Designing a small binder for the ADP-ribose pyrophosphatase YjhB

This site poses a problem of mixed chemistry: a cluster of acidic side chains lies near aromatic and aliphatic surfaces, and a binder has to contend with both. The target is YjhB, a NUDIX-family ADP-ribose pyrophosphatase from Micromonosporaceae, and the binder has 63 residues. Nothing here was measured in a lab; the structures and outcomes are all computed.

The target sequence is MTQVTGARPYAAAGALFQDDAGRVLLVIPTYKQQHDIPGGMVEPGETPRAACEREIREELSLHRTVGRLLVVDSQVYPTGDDILLFIFDGGELSPDERDSLAPDGVEISGFHFAAPETLDRFVPGDFASRLVNAVAARRSGDTFDLDKGRRTCA

The starting binder is SRKYPLPVRVNGKEYRAVVPATKTTDEGIREAIRKANPDISDEDLEKAFDLVQQMIDFMMKLL

This is the structural model for those sequences.
Amino acid sequence: MTQVTGARPYAAAGALFQDDAGRVLLVIPTYKQQHDIPGGMVEPGETPRAACEREIREELSLHRTVGRLLVVDSQVYPTGDDILLFIFDGGELSPDERDSLAPDGVEISGFHFAAPETLDRFVPGDFASRLVNAVAARRSGDTFDLDKGRRTCA
Amino acid sequence: SRKYPLPVRVNGKEYRAVVPATKTTDEGIREAIRKANPDISDEDLEKAFDLVQQMIDFMMKLL
């Protein structure tokens, strides 16, 4: 018997990587049509940052300490359960780093760099909005709290 | 690895399944539910499966 008196959101964490032209790194999953960013669910006992760095190693074969938090997005499952989605600054990928990226071959089949204005062609609407805001946060030095991909008015 | 936590409630009881993103077939979903809930009845398993199946497409767009 477990009583829960406060919100217990799930968490996921991903990283925004950009190339020197400002294009956003997307991963191409083997298991769905839409593209994604490097990342995944936060596991018990893990911080969002640690989860993000773990998934980067797994998906990109890249050891990266991510920078600051760019956005936190509040979303809701169809069951009514909450999830918080964290995006950290992965930084710029050098040409050499881009050329060295290796997909894991199981969950990720490849990579794609997309201009921020084209993101909605590759990811669904709330996700595209989340990524556009992460790019803006990286540029401005801000961190944004989002509600279903949209900025809030504090 | 990428996984989808899929909390569902059946007959007032919460069942938690963690479905690997690469194993979202009908049997993959049932396996995930049984692994996390080894004493689940067949009736509750099927109700949980129906709920989880409905959520999969939503979660793939979210994550």
């Amino acid at each position: 018997m477990t009583q829960v008196t406060g919100a217990r959101p799930y968490a996921a964490a991903g990283a925004l990587f950009q190339d020197d032209a400002g294009r956003v790194l997307l991963v191409i999953p083997t298991y769905k049509q839409q593209h994604d960013i490097p990342g995944g669910m936060v596991e018990p006992g893990e911080t969002p940052r640690a989860a993000c760095e773990r998934e980067i190693r797994e998906e990109l074969s890249l050891h990266r300490t991510v920078g600051r938090l760019l956005v936190v997005d509040s979303q809701v499952y169809p069951t009514g359960d909450d999830i918080l989605l964290f995006i950290f600054d992965g930084g710029e990928l050098s040409p050499d780093e881009r050329d060295s990226l290796a997909p894991d071959g199981v969950e990720i089949s490849g990579f794609h760099f997309a201009a921020p204005e084209t993101l909605d062609r590759f990811v669904p609407g709330d996700f595209a909005s989340r990524l556009v805001n992460a790019v803006a946060a990286r540029r401005s030095g801000d961190t944004f709290d989002l509600d279903k991909g949209r900025r809030t008015c504090a | 690895s990428r996984k989808y936590p899929l909390p569902v409630r059946v007959n007032g009881k919460e069942y938690r399944a963690v479905v690997p993103a690469t194993k979202t077939t009908d049997e993959g979903i049932r396996e995930a539910i049984r692994k996390a809930n080894p004493d689940i009845s067949d009736e509750d398993l099927e109700k949980a499966f129906d709920l989880v199946q409905q959520m999969i497409d939503f979660m793939m767009k979210l994550l």

Every mutation is in the binder. Each variant is built on and compared with the best design so far, called the reference.

Is Phe58His predicted to be an improvement or a regression, given that Phe58, in the binder's second helix, rests on the target's Val76, Tyr77 and Pro78? An improvement, and it becomes the reference. His58 keeps only Pro78, while the backbone of binder Pro5 gains a hydrogen bond to target Tyr77. A smaller, more polar ring may let neighboring residues settle better.

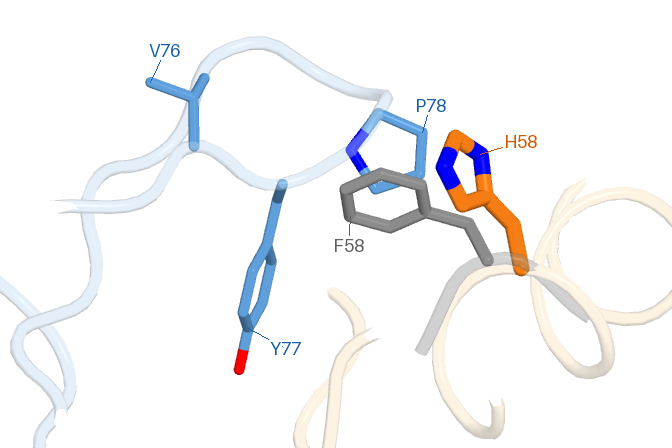
Phe58His beside target Val76, Tyr77 and Pro78, with the old side chain gray, the new one orange and target residues blue. Each close-up shows one of several predicted models, with close polar atoms joined by dashes; the discussion ignores those that don't recur across predictions.

How would Arg2Leu, Met60Glu and Leu63Ile change the interaction? Binder Arg2 forms salt bridges with target Asp36 and Glu59, while the backbones of binder residues 60 and 63 hydrogen-bond to target Lys32. They are predicted to weaken it greatly, leaving no reliable pose. Removing a positive charge from the acidic cluster is a plausible cause, though the three mutations cannot be separated.

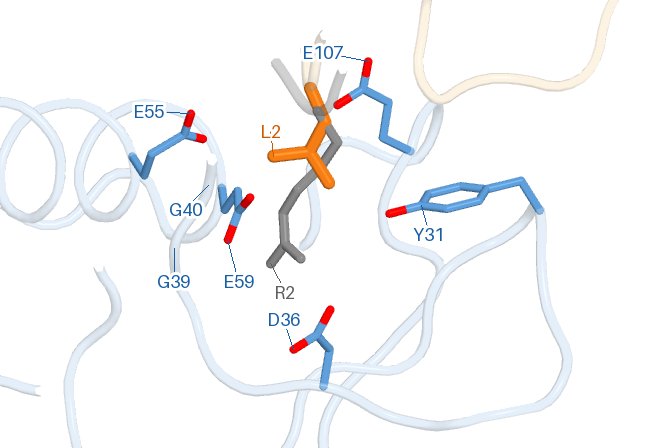
Arg2Leu with target Tyr31, Asp36, Glu55, Glu59 and Glu107.

What does Leu6His do to affinity, when Leu6 in the binder's first strand has no steady hold on the target? It reduces the predicted affinity. His6 only grazes target Tyr10, and the bond from binder Pro5 to target Tyr77 disappears. In this setting, histidine seems to find no polar partner to make up for that.

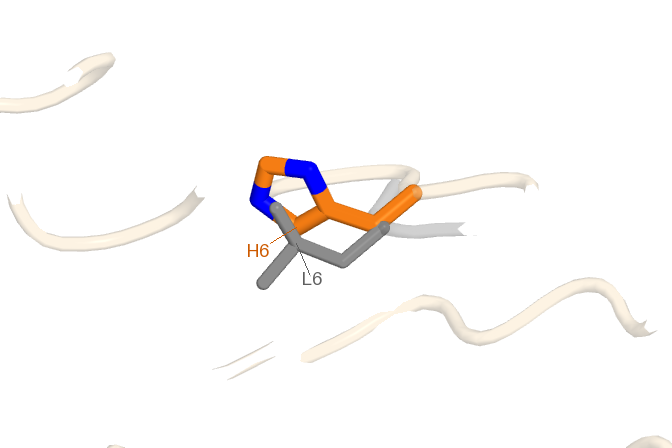
Leu6His, with no target residue close enough to be drawn.

Are Arg2His, Tyr4Lys and Pro5Met together a gain or a loss? Besides the salt-bridging Arg2, they replace Tyr4, which brushes target Tyr31 and Lys32, and Pro5, which lies against target Tyr10 and Met41. A large predicted loss, with no dependable placement. Histidine is shorter than arginine and mostly neutral, so it probably serves the acids poorly, and the strand mutations may add to the harm.

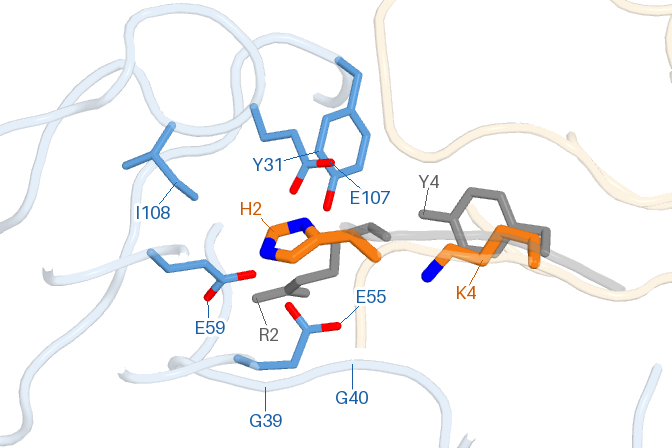
Arg2His and Tyr4Lys, laid onto the earlier design's pose, near target Tyr31, Glu59 and Glu107.

How would binding respond to Thr22Arg, His58Arg and Met59Glu? Thr22, in a binder loop, touches target Val106 and Glu107; His58 meets target Pro78, and Met59 meets target Tyr77 and Pro78. It is expected to weaken sharply, and no convincing complex forms. Putting charges on largely nonpolar contacts likely costs more in lost hydration than it returns.

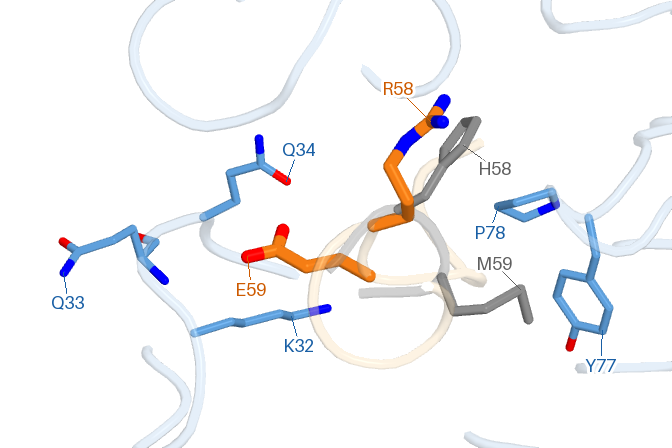
Met59Glu and His58Arg near target Lys32, Tyr77 and Pro78.

What happens to affinity with Arg2Glu and Leu62Ile, which replace the salt-bridging arginine and a helix leucine lying on target Gln75 and Tyr77? The predicted affinity falls steeply, and the pose is uncertain. Glutamate would face the target's acids with a like charge, which seems a likelier cause than the mild change at position 62.

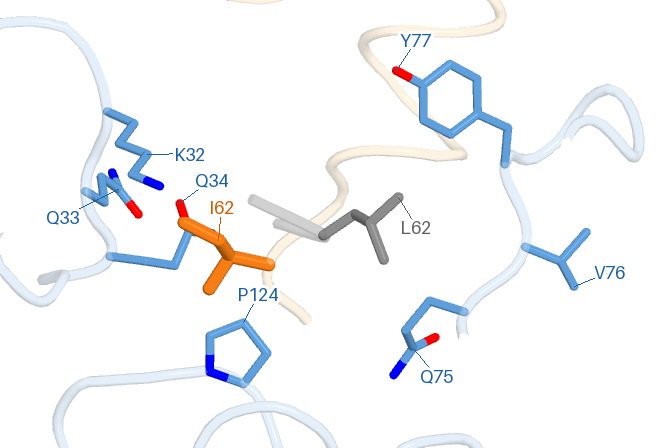
Leu62Ile, laid onto the earlier design's pose, near target Gln75, Val76 and Tyr77.

Do Ser1Tyr and Ala21Met make a better or a worse binder? The backbone of Ser1 hydrogen-bonds to target Glu58, and Ala21 sits against target Tyr31. A much worse one, by prediction, with no trustworthy pose. Both mutations add bulk, so crowding at either spot could be responsible.

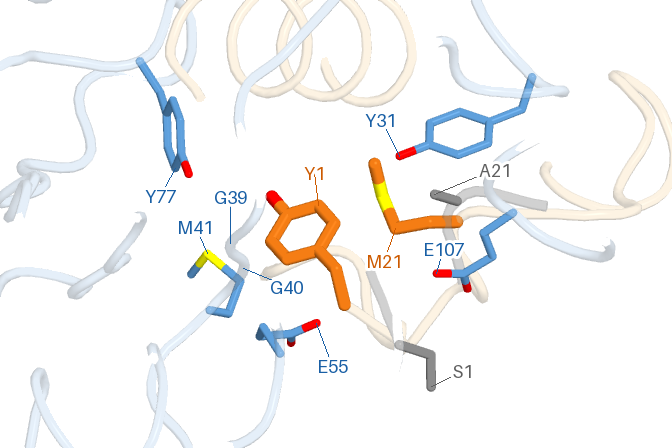
Ser1Tyr and Ala21Met with target Tyr31, Glu55 and Glu107.

How would Arg2Met, Thr22Glu and Met59Arg alter the interaction, given that the old residues meet the target's acidic cluster, Val106 and Glu107, and Tyr77 and Pro78, respectively? They would weaken it severely in the model, which finds no reliable arrangement. Methionine cannot form salt bridges, and the new glutamate may repel target Glu107.

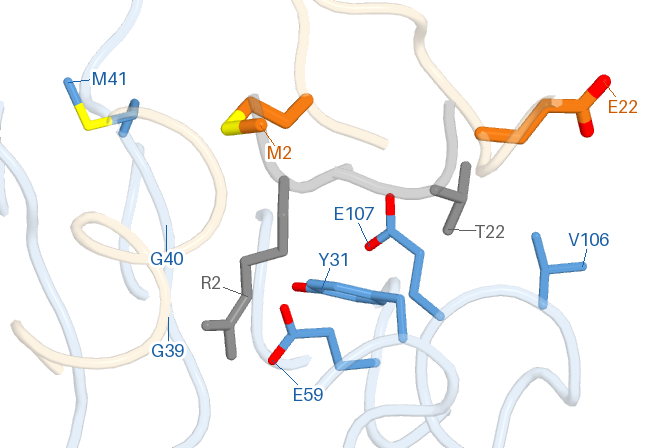
Arg2Met and Thr22Glu near target Tyr31, Glu59, Val106 and Glu107.

What do Met60Lys, Lys61Leu and Leu63Met do to affinity? At the binder's C-terminal end, Met60 touches target Lys32, Lys61 touches target Pro124, and Leu63 meets target Lys32 and Ile83. They raise the predicted affinity, and all three join the reference. Lys60 keeps the backbone bond to Lys32, Leu61 adds target Gln34, and Met63 moves to target Met41. Better nonpolar packing may explain the gain, but no single mutation can claim it.

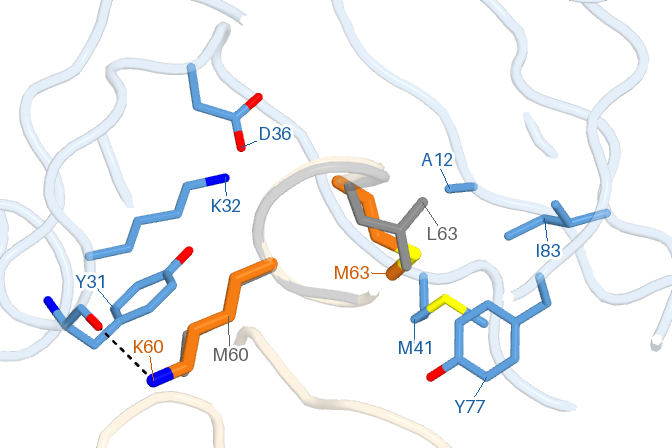
Leu63Met and Met60Lys with target Ala12, Lys32, Met41 and Ile83.

Is Met63Arg, replacing the binder's terminal contact with target Met41, a step forward or back? A large step back in predicted binding. Arg63 only skims target Gln34, and binder Pro5, Pro7 and Met55 each lose a contact. A charged side chain apparently cannot settle on this greasy patch.

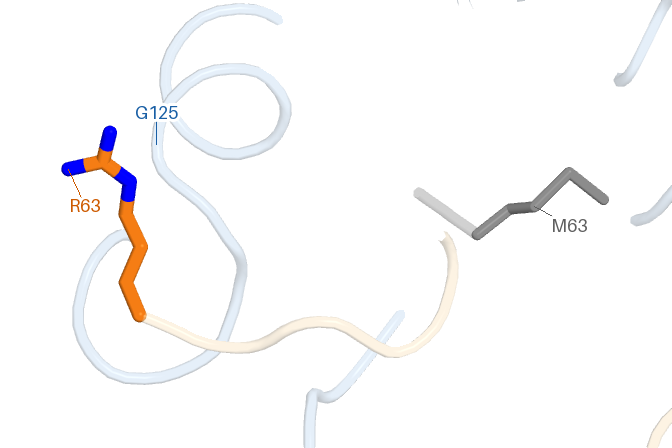
Met63Arg near target Gly125, with the old binder laid onto the new pose.

How would Met59Phe affect the interaction, with Met59 resting on target Tyr77 and Pro78? It is predicted to weaken it. Phe59 reaches target Tyr10, Met41 and Ile83 instead, and binder Pro5 loses its bond to Tyr77. The rigid ring may fit less comfortably than a flexible chain, although the contacts alone do not settle this.

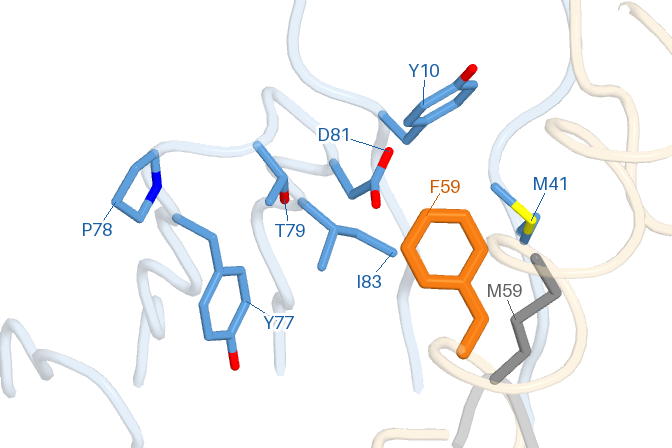
Met59Phe among target Tyr10, Met41, Tyr77, Pro78 and Ile83.

Where does affinity go with Ala21Trp and Leu61Thr, when Ala21 touches target Tyr31 and Leu61 touches target Gln34 and Pro124? Far down, in the prediction, and no credible pose remains. Tryptophan may be too large beside Tyr31, while threonine offers less nonpolar surface and suits a helix less well.

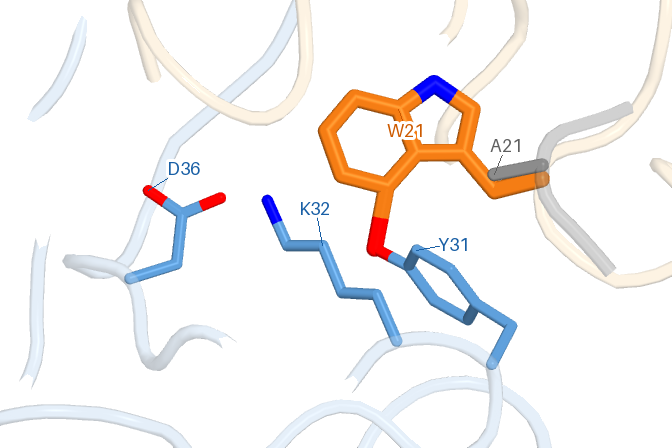
Ala21Trp beside target Tyr31, Lys32 and Asp36.

Are Ser1Ala and Leu61Phe an improvement or a regression? The Ser1 backbone now bonds to target Glu55 and Glu58, and Leu61 lies on target Gln34 and Pro124. A large predicted regression. Ala1 keeps both bonds, but Phe61 hardly reaches Pro124, and binder Pro5, Pro7 and Met55 lose contacts. That casts more suspicion on the phenylalanine.

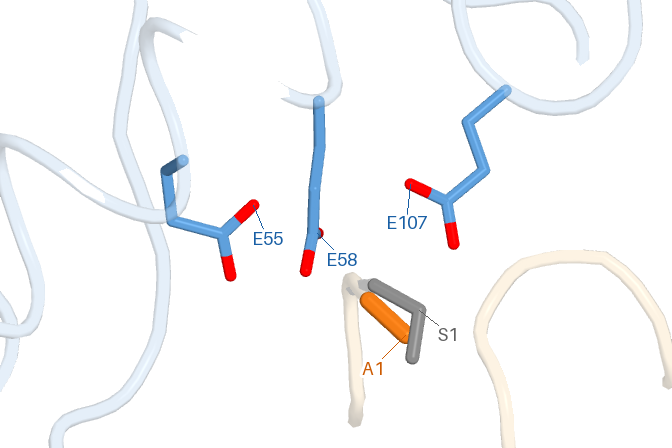
Ser1Ala with target Glu55, Glu58 and Glu107.

How would Leu61Phe change the interaction if paired with Tyr4Phe, at a strand position that leans on target Tyr31? The pair is expected to weaken it greatly. Phe4 retains Tyr31, while Phe61 only brushes target Gln34 and Pro124, and the same contacts vanish elsewhere. Neither variant isolates Phe61, but together they suggest that its ring fits poorly.

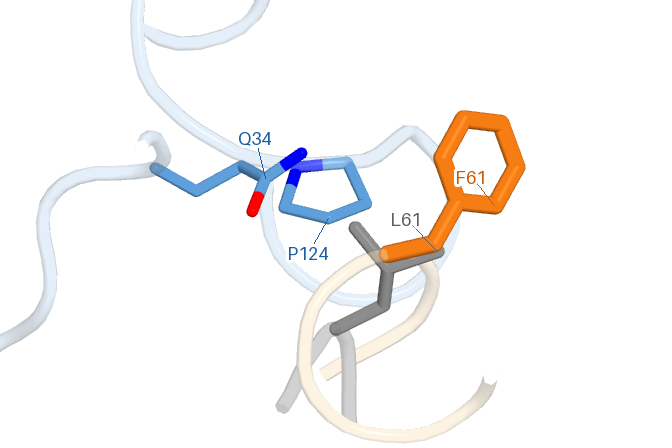
Leu61Phe beside target Gln34 and Pro124.

What do Leu6His and Pro7Tyr do to affinity? Leu6 still has no steady partner, and Pro7 touches target Tyr10 and Thr79. They raise the predicted affinity greatly, and both enter the reference. His6 nestles against target Tyr10, Met41 and Tyr77 and hydrogen-bonds to Tyr77, while Tyr7 lies on Tyr10 and bonds to it through the backbone. Replacing proline frees a backbone NH, which may help the strand seat its histidine. Leu6His alone hurt an earlier reference, so its value seems to depend on context.

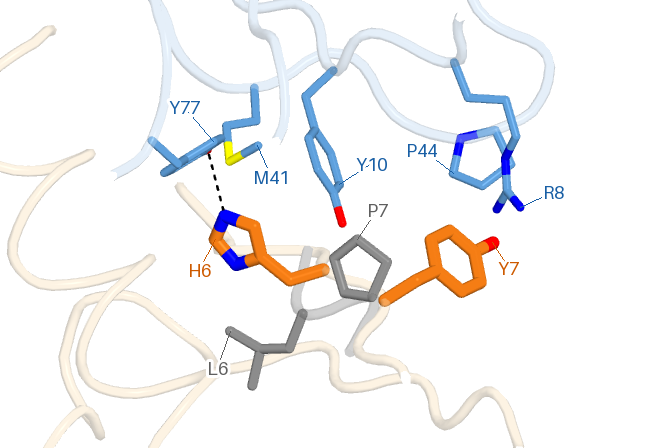
Pro7Tyr and Leu6His near target Arg8, Tyr10, Met41 and Tyr77, with the old binder laid onto the new pose.

Would Leu51Ala and Met59Val help or hurt? In the binder's second helix, Leu51 grazes target Thr79, and Met59 now lies on target Met41 and Ile83. They hurt predicted binding badly. Ala51 has no steady contact, Val59 meets only target Tyr77, and binder His6 loses Met41. Valine is probably too short for this patch, and trimming Leu51 could also loosen the binder's fold.

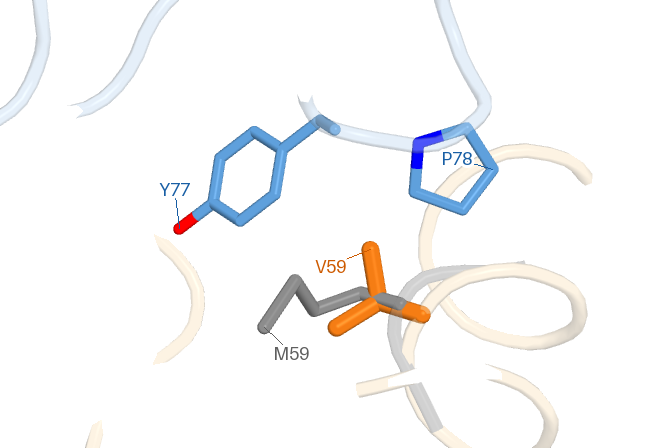
Met59Val near target Tyr77 and Pro78, with the old binder laid onto the new pose.

How would Ala21Phe and Met59Trp change binding, replacing contacts with target Tyr31 and with target Met41 and Ile83, respectively? They are predicted to weaken it drastically, leaving the pose unresolved. Either ring may overfill its space, as suspected for earlier enlargements at both positions.

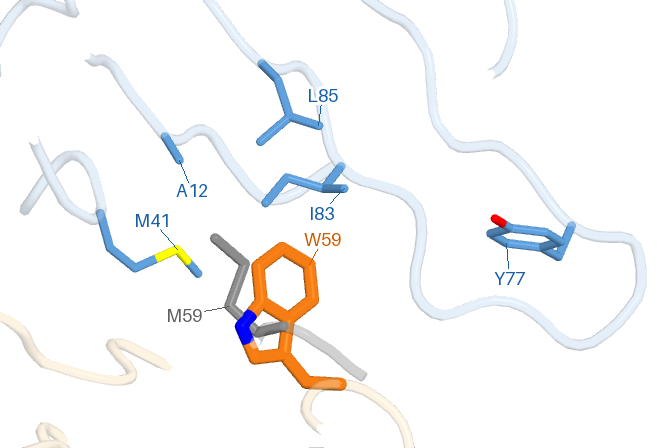
Met59Trp among target Ala12, Met41, Tyr77, Ile83 and Leu85.

What becomes of affinity with Thr22Ile and Met59Gln, where Thr22 touches target Val106 and Glu107, and Met59 touches target Met41 and Ile83? It drops in the prediction. Ile22 keeps both partners; Gln59 keeps Met41 and hydrogen-bonds to target Tyr77, but gives up Ile83. The new bond may not repay placing an amide in nonpolar surroundings.

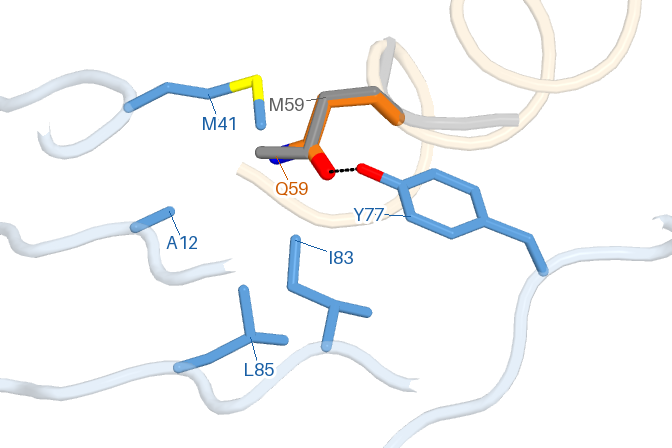
Met59Gln among target Ala12, Met41, Tyr77, Ile83 and Leu85.

Are His58Gln, Met59Val and Met63Leu a gain or a loss? His58 bonds to the backbone of target Val76 and touches Tyr77 and Pro78, Met59 covers target Met41 and Ile83, and Met63 reaches target Ala12, Ala13, Gly14, Ile37 and Phe127. A large predicted loss. Gln58 preserves histidine's contacts, but Val59 again meets only Tyr77, and Leu63 keeps Ala12 while shifting to target Lys32, Gly40, Met41 and Leu85. The branched side chains may lack methionine's reach.

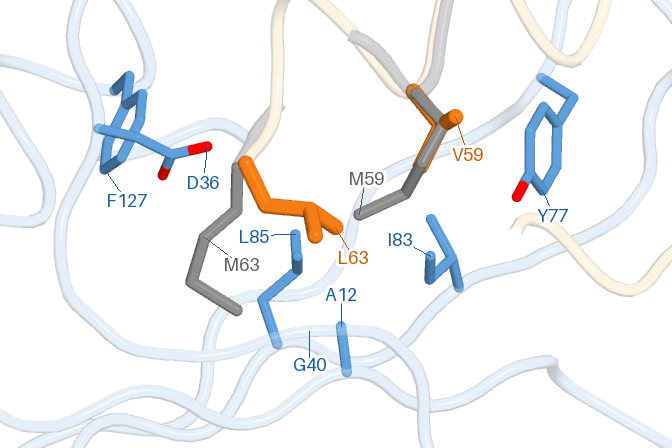
Met63Leu and Met59Val with target Ala12, Gly40, Tyr77, Ile83, Leu85 and Phe127.

The best design overall carries Leu6His, Pro7Tyr, Phe58His, Met60Lys, Lys61Leu and Leu63Met. It is predicted to bind far better than the start, with a confidently modelled interface.

Its sequence is SRKYPHYVRVNGKEYRAVVPATKTTDEGIREAIRKANPDISDEDLEKAFDLVQQMIDHMKLLM

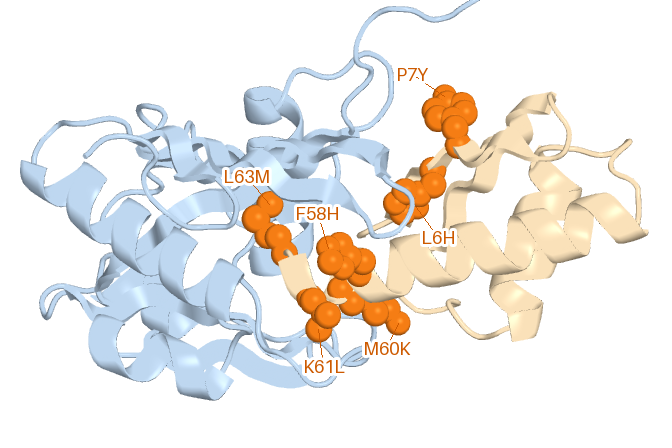
The final complex, with the target pale blue, the binder pale orange and side chains that differ from the start as orange spheres.

What, then, does this target want? The predictions favor arginine at binder position 2, pairing with target Asp36 and Glu59; every variant replacing it lost its pose, though always alongside other mutations. They favor His6 together with Tyr7 against target Tyr10, Met41 and Tyr77, and histidine over phenylalanine at 58. The binder's C-terminal end does best with flexible, nonpolar methionines at 59 and 63, leucine at 61, and the backbone of residue 60 bonded to target Lys32.

The predictions disfavor arginine at 63 and phenylalanine at 59, each tested alone. Combined mutations also caution against bulk at 21, phenylalanine at 61, and short, polar or charged side chains at 59.